Antibody design against an acyl carrier protein

The serine of the Asp-Ser-Leu motif, where acyl carrier proteins carry their phosphopantetheine arm, lies at the center of this site. The target is an acyl carrier protein from Actinomycetota, and the binder is an antibody Fv. All structures and binding effects here are inferred by computation rather than observed.

Target: MATTTITRENVEARVVETIAELGPDPAAVTPDATFESLDVDSLDLVELTQVVEDEFGVAIPSEDAVKLKTVGDAIEYVVAHGS

Starting design: VH: QVQLQESGPGLVKPSETLSLTCTVSGGSINSRRSIQGWIRQPPGKGLEWIGSIVGGRLILYNPSLKSRVTISVDTSKNQFSLKMNSMTAADTAVYYCARNQVPDGGRRRGRSRNYFEYWGQGTLVTVSS VL: QSALTQPPSVSGAPGQRVAISCTGSSANIRAGTRVHWYQQLPRTAPKLLIYGNSNRASGVPDRFSGSQSGTSASLVITGLQPEDEADYFCQSRDSNPYLIVFGTGTKVTVL

This is the structural model for those sequences.
């Protein structure tokens, strides 16, 4: 059960890196960018949730994951549920 | 060598519940980077996506069907299932199960595999009294 | 909810070129959207043909090609052969990017 210390900085860096690896232009992956605008599909979303759970120990249930609209929403979710 | 097989009744009475099962061989339905889906095709018409199981955990439904559809997984049998309530004659169709899986060792190349590479042969479900 | 629009049918003689359009709104198809194509031979299940706009699935001849521009995608068959007579369906996203939408289907007839 190895996890990384949860800070906004750590979470943001990892979430942005993960999304950029899925295909979007890294310059477009900003906290205010929407998953819709980045063409993040359901498999991409699930992969992001798995990276977050593995790295930070924060589970994102399916019903919550589909409500996340922006990169920033994902970051805030992890920070809020990691304390 | 991935194979999918639909099973279930071919005839359903109006207002009753359809129950179908898809058995998968040659790949785990619980794989983190896989998608399993149910798709139907009324005779002589096009394909309609019913819903998917994504990464073994996220279940998504076609909004027009969501109120009466349940998709579930039995990992011990490597099966996933469809239940559709309140069947009508308009639900008569060939029902397909289908899947895809992103290779685990592959680096992210920026392209999702949210499409169906492997399909069952399909099963005709007729809704008739 | 809404299907992607395809012509109901196209036809060509053996050796000719046919093209099949798949048109949606900008919520279905735009730059960065990945469109997929399936071939369905009579009385068989659909078979993946093209994925990610332009990549051929394993075993698909290079006479099949795909492209995407604006709110449309296109499947092109060159050197049309009798065995290409089938129904063809596109797939893209909904306005909700997590959801899947199929096209209305196109019957290809080889004259």
């Amino acid at each position: 059960m190895a996890t990384t210390t949860i800070t906004r900085e750590n979470v943001e860096a990892r979430v942005v890196e993960t999304i950029a690896e899925l295909g979007p232009d890294p310059a477009a992956v900003t906290p205010d960018a929407t998953f819709e605008s980045l063409d993040v599909d359901s498999l991409d979303l699930v992969e992001l949730t798995q990276v977050v759970e593995d790295e930070f120990g924060v589970a994102i249930p399916s019903e919550d994951a589909v409500k996340l609209k922006t990169v920033g929403d994902a970051i805030e979710y992890v920070v809020a549920h990691g304390s | 060598q991935v194979q999918l097989q639909e099973s279930g009744p071919g005839l359903v009475k109006p207002s009753e519940t359809l129950s179908l099962t898809c058995t998968v061989s040659g790949g785990s339905i619980n794989s983190r980077r896989s998608i399993q889906g149910w798709i139907r095709q009324p005779p002589g018409k096009g394909l309609e996506w019913i819903g998917s199981i994504v990464g073994g955990r996220l279940i998504l439904y076609n909004p027009s069907l969501k109120s009466r559809v349940t998709i579930s997984v039995d990992t011990s049998k490597n099966q996933f299932s469809l239940k559709m309530n309140s069947m009508t004659a308009a639900d008569t169709a060939v029902y397909y199960c289908a899947r895809n899986q992103v290779p685990d060792g592959g680096r992210r190349r920026g392209r999702s595999r949210n499409y169906f590479e492997y399909w069952g042969q399909g099963t005709l479900v007729t809704v008739s009294s | 909810q809404s299907a992607l629009t395809q012509p109901p049918s196209v036809s060509g003689a053996p050796g000719q070129r046919v093209a099949i359009s798949c048109t949606g709104s900008s919520a279905n198809i735009r730059a960065g959207t990945r469109v997929h194509w399936y071939q369905q031979l009579p009385r068989t299940a659909p078979k993946l043909l093209i994925y990610g706009n332009s990549n051929r699935a394993s075993g698909v001849p290079d006479r099949f090609s795909g492209s995407q521009s604006g709110t449309s995608a296109s499947l092109v068959i060159t050197g049309l052969q009798p065995e290409d007579e089938a129904d063809y369906f596109c797939q893209s996203r909904d306005s909700n990017p997590y959801l899947i939408v199929f096209g209305t289907g196109t019957k290809v007839t080889v004259l």

Binder residues are marked HC (heavy chain) or LC (light chain), and unmarked residues are the target's. Numbering is sequential along each chain. The motif serine is S42, on a helix with L43, L45 and V46, next to an acidic loop containing D39 and D41. Each trial modifies the working design, the best so far.

The first trial is HC S34T, in CDR-H1, where the serine grazes L43. Against the starting design, the predicted outcome is a gain. Threonine also only grazes L43, but HC R113 now reaches D41 and L43, and the HC I59 backbone bonds to S62, while some other contacts lapse. The added methyl may act indirectly, by adjusting the loops. The mutation is kept.

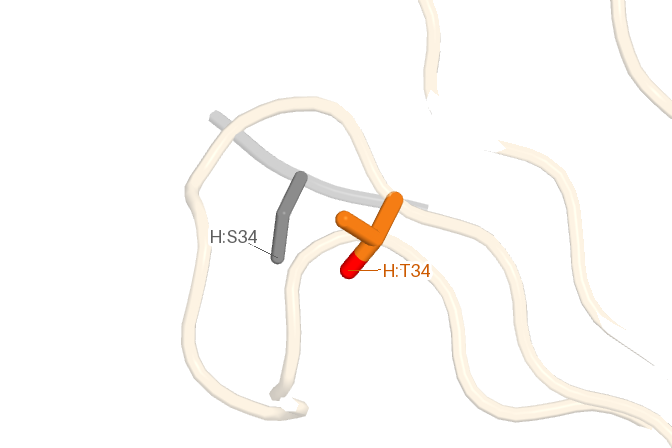
HC S34T, with no target residue near enough to draw; close-ups show old side chains in gray, new ones in orange and target residues in blue. Only one of the repeated predictions is pictured each time, with dashes for its possible hydrogen bonds; the text counts only contacts that most of the models share.

HC R57Y replaces a CDR-H2 arginine that lies against V46, hydrogen-bonds to Q50, pairs with E53 and bonds to S62 through its backbone. With it applied, binding is presumably maintained. The pose shifts, and the tyrosine rests on V46 and S62 and hydrogen-bonds to T49. These contacts may roughly offset the lost ones. The working design is unchanged.

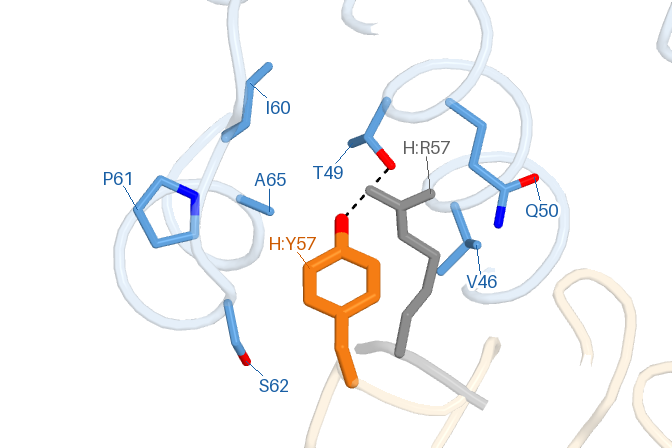
HC R57Y with V46, T49, Q50 and S62.

HC V54Y enlarges a CDR-H2 valine nestled against S42, L43 and V46. The predicted affinity trails that of the working design. Tyrosine keeps S42 and L43 but loses V46, which suggests that the ring fits this helix face less well than a compact, branched side chain. The valine stays.

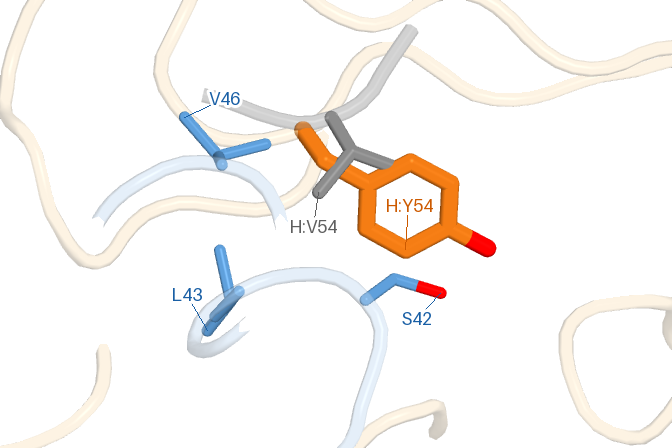
HC V54Y with S42, L43 and V46.

LC Y98R changes a CDR-L3 tyrosine that sits on D41, S42 and L45. The modelled outcome is a large loss. Arginine touches the same residues but forms no salt bridge with D41, and LC R30 and LC R93 lose their bridges to E36. A flexible, charged side chain is probably a poor substitute for a ring beside L45. The mutation is dropped.

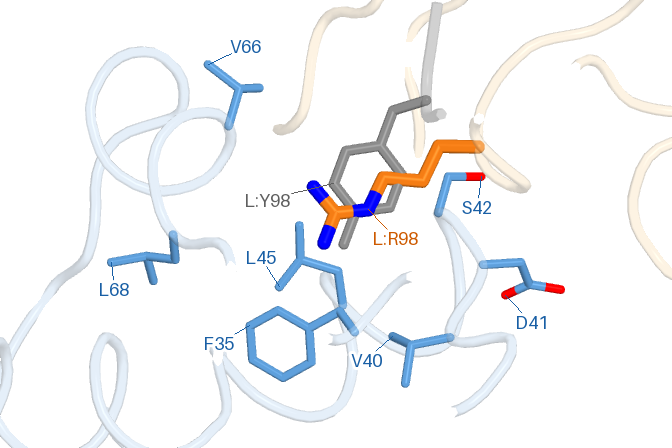
LC Y98R with F35, D41, S42 and L45.

The next trial is HC R33N + HC R57Y + HC I59L + LC Y98F. Beforehand, HC R33 skims L43, the HC I59 backbone bonds to S62, and HC R57 and LC Y98 make the contacts described above. With the set applied, binding is presumably enhanced. HC N33 stays peripheral, HC L59 keeps the backbone bond, and HC Y57 again meets V46, T49 and S62. LC F98 extends to F35 and V40, so removing the hydroxyl may let the ring settle into a hydrophobic patch. No single mutation can take the credit, and HC R57Y was neutral alone. All four are carried forward.

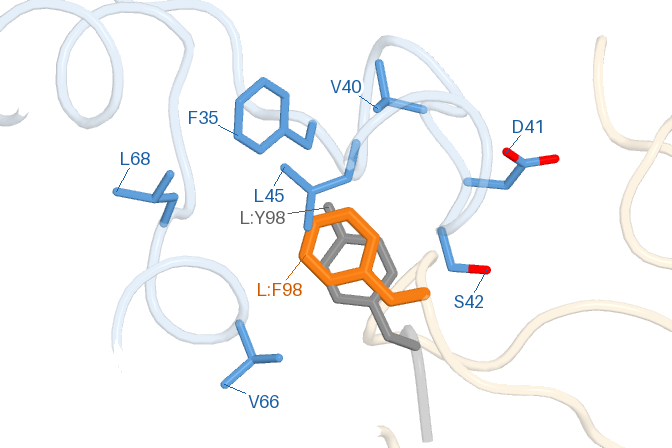
LC Y98F with F35, V40, D41, S42 and L45.

LC P97S removes a CDR-L3 proline lying against F35 and E36. The computed affinity about equals that of the working design. Serine hydrogen-bonds to the backbone of F35 and V40 and touches D39, apparently an even trade of packing for polar contacts. The proline stays.

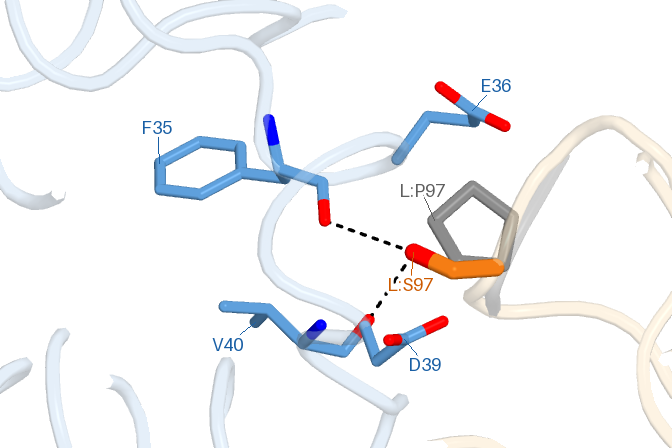
LC P97S with F35, E36, D39 and V40.

In HC R32G + HC V54F + HC R109Y + LC A31P, the outgoing HC R32 rests on Q50 and HC V54 on S42, L43 and V46, while HC R109 brushes G23 and LC A31 brushes D39. The predicted outcome is a large loss. The variant has no reliable pose, so its contacts are unknown. A ring at HC 54 is a suspect, given the tyrosine result, but glycine and proline could also disturb their loops. None is kept.

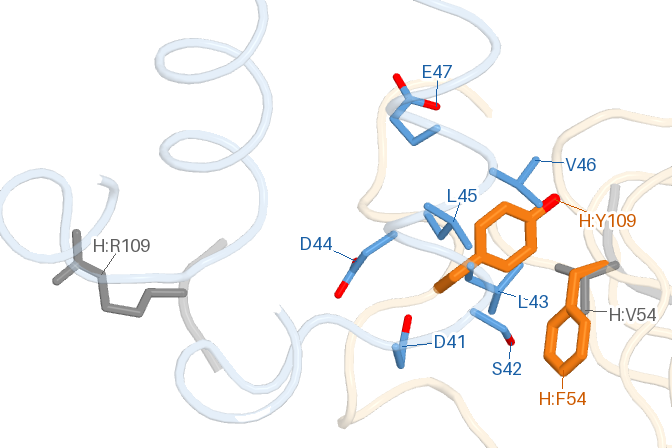
HC R109Y + HC V54F, laid onto the earlier design's pose, with S42, L43, V46 and E47.

HC T34A + HC Y57R + HC G110L + LC F98L alters two marginal residues, HC T34 near L43 and HC G110 near G23, along with the rings on V46 (HC Y57) and the F35 patch (LC F98). With these applied, binding is presumably much reduced. No dependable pose emerges. Losing both rings may matter, but the causes cannot be separated, and the set is discarded.

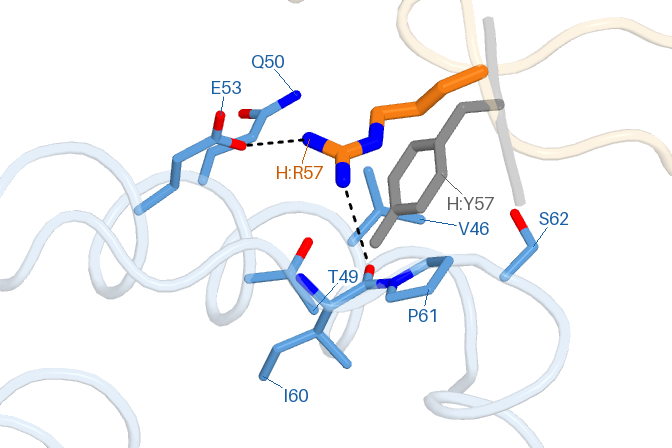
HC Y57R with V46, T49, Q50, E53 and S62.

HC Q36S shortens a CDR-H1 glutamine with no lasting target contact. The predicted affinity exceeds that of the working design. Serine makes no lasting contact either, but HC I35 gains L43 and HC R107 reaches V51, at the price of approaching the like-charged R14. LC R34 loses its bond to the D39 backbone. The smaller side chain may give neighboring loops room to settle. It joins the working design.

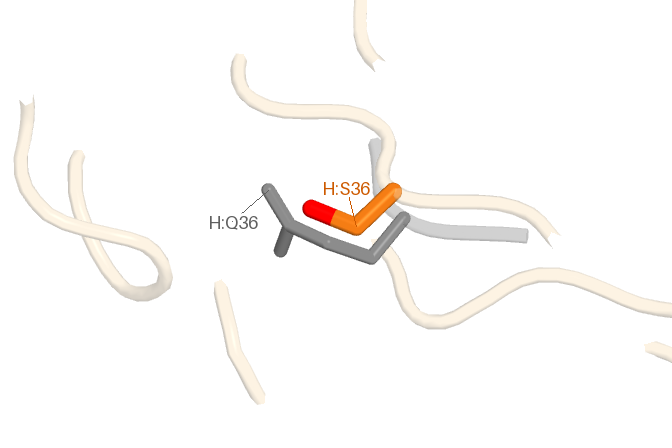
HC Q36S, with no target residue near enough to draw.

LC T33E changes a CDR-L1 threonine at the fringe of D39. The computed outcome is a loss. Glutamate finds no stable partner, and HC R32 loses its bridge to D54, although HC R113 regains D41. Repulsion from the acidic loop is a plausible cause. The threonine stays.

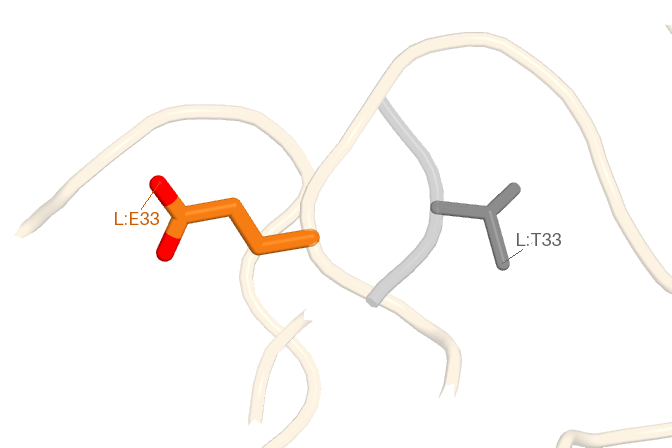
LC T33E, with the old binder laid onto the new pose and no target residue near enough to draw.

Next comes HC R107T + HC R108I + HC G110L + LC S95D. In CDR-H3, HC R107 pairs with E47 and touches V51, HC R108 pairs with D44 and bonds to E47 through its backbone, and HC G110 shares a backbone hydrogen bond with E21. LC S95 grazes E36. With the set applied, binding is presumably far weaker. No reliable pose is found. Removing positive charges and adding a negative one probably suits this acidic surface badly. The set is dropped.

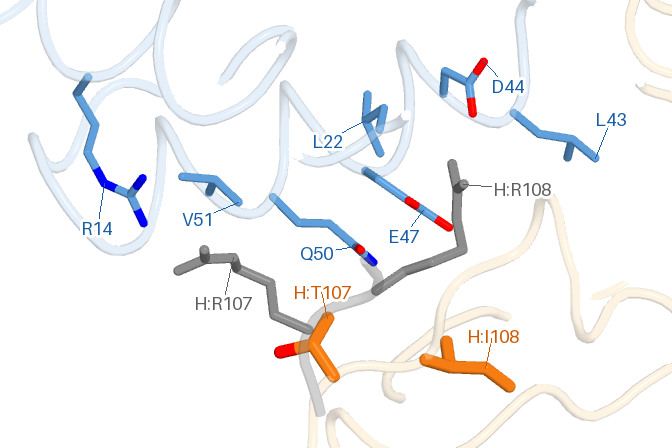
HC R107T + HC R108I with R14, D44, E47 and V51.

LC S95D is then tried alone, replacing the CDR-L3 serine at the edge of E36. The predicted affinity trails that of the working design by a wide margin. Aspartate holds no steady contact, and the links from HC R32 to D54, HC L58 to S42 and HC G110 to E21 disappear. Repulsion near E36 may unsettle the wider interface. This mutation could explain much of the previous result, leaving the CDR-H3 changes unresolved. It is not kept.

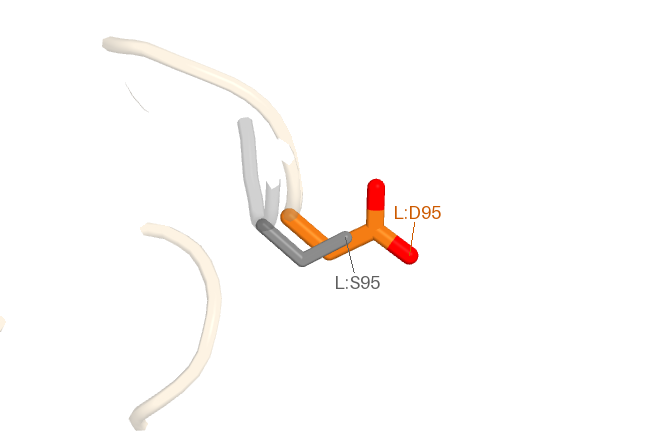
LC S95D, with the old binder laid onto the new pose and no target residue near enough to draw.

HC V54Y returns on the updated working design, where the valine still touches S42, L43 and V46. The modelled outcome is a large loss. Tyrosine again gives up V46, and now HC R108 also loses D44 and E47, and HC R107 loses V51. The bulky ring may be displacing CDR-H3. The valine stays.

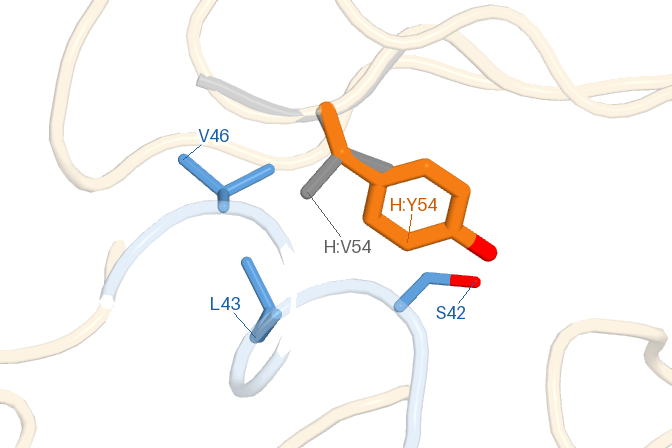
HC V54Y with S42, L43 and V46.

LC R93H replaces a CDR-L3 arginine that bridges to E36 and D39 and bonds to the E36 backbone. With it applied, binding is presumably reduced. The pose shifts and histidine keeps no lasting contact, probably because it is shorter and mostly uncharged. The arginine is retained.

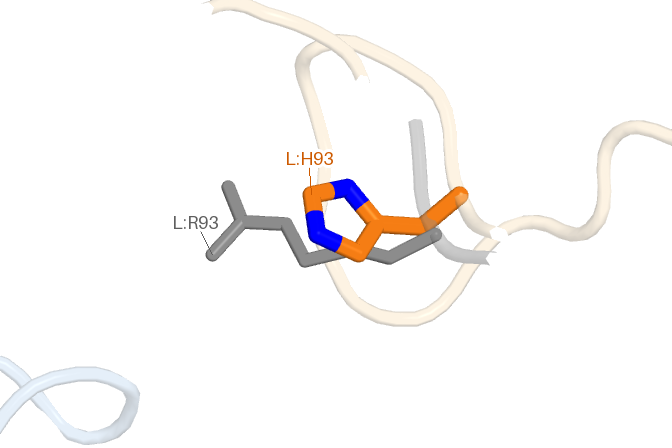
LC R93H, with the old binder laid onto the new pose and no target residue near enough to draw.

LC A27K lengthens a CDR-L1 alanine that just reaches E36. The expected affinity roughly equals that of the working design. Lysine leans on E36 without forming a salt bridge, and HC R111 loses G23. The extra charge may add little because LC R30 and LC R93 already engage E36. The alanine stays.

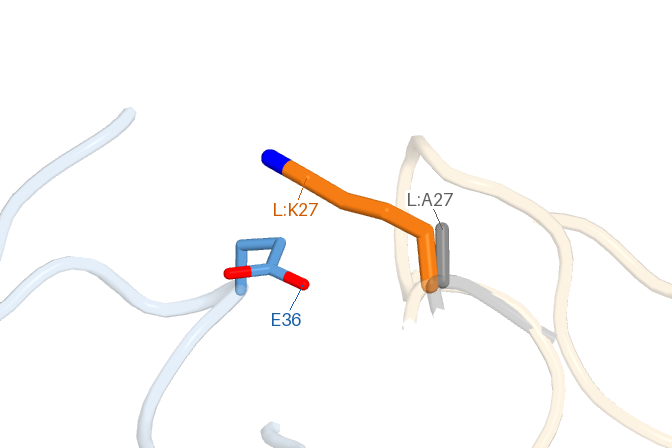
LC A27K with E36.

The best design overall carries HC R33N + HC S34T + HC Q36S + HC R57Y + HC I59L + LC Y98F. It has a confidently modelled interface and is predicted to bind far better than the starting design.

Final design: VH: QVQLQESGPGLVKPSETLSLTCTVSGGSINSRNTISGWIRQPPGKGLEWIGSIVGGYLLLYNPSLKSRVTISVDTSKNQFSLKMNSMTAADTAVYYCARNQVPDGGRRRGRSRNYFEYWGQGTLVTVSS VL: QSALTQPPSVSGAPGQRVAISCTGSSANIRAGTRVHWYQQLPRTAPKLLIYGNSNRASGVPDRFSGSQSGTSASLVITGLQPEDEADYFCQSRDSNPFLIVFGTGTKVTVL

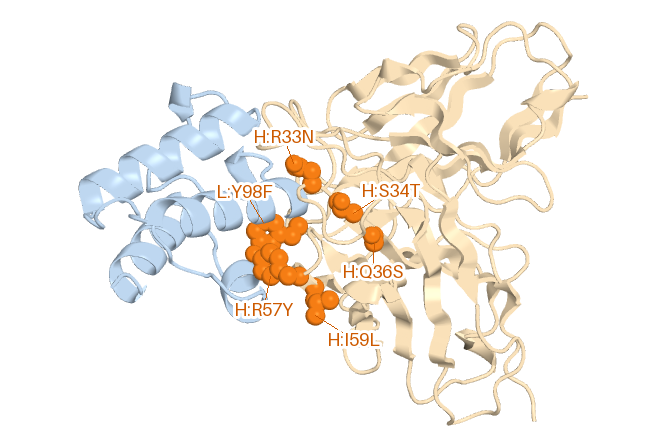
The final complex, with the target in pale blue, the binder in pale orange and side chains that differ from the start as orange spheres.

The predictions favor close nonpolar packing around S42. They prefer compact valine to tyrosine at HC 54, against L43 and V46, with HC L58 covering L45, V46 and V66. They favor an aromatic ring at LC 98, where phenylalanine reaches F35 and V40. HC 57 accepts tyrosine or arginine, and LC 97 accepts proline or serine. Away from direct contact, threonine at HC 34 and serine at HC 36 are preferred.

Around this core, the models favor arginines facing acids. LC R93 on E36 and D39 has the most direct support, and the final model also pairs LC R30 with E36, HC R32 with E47 and D54, HC R107 with E47, HC R108 with D44 and HC R109 with E21. The predictions argue against bulk at HC 54, arginine at LC 98, histidine at LC 93, and acidic side chains at LC 33 or LC 95, beside the target's acidic loop.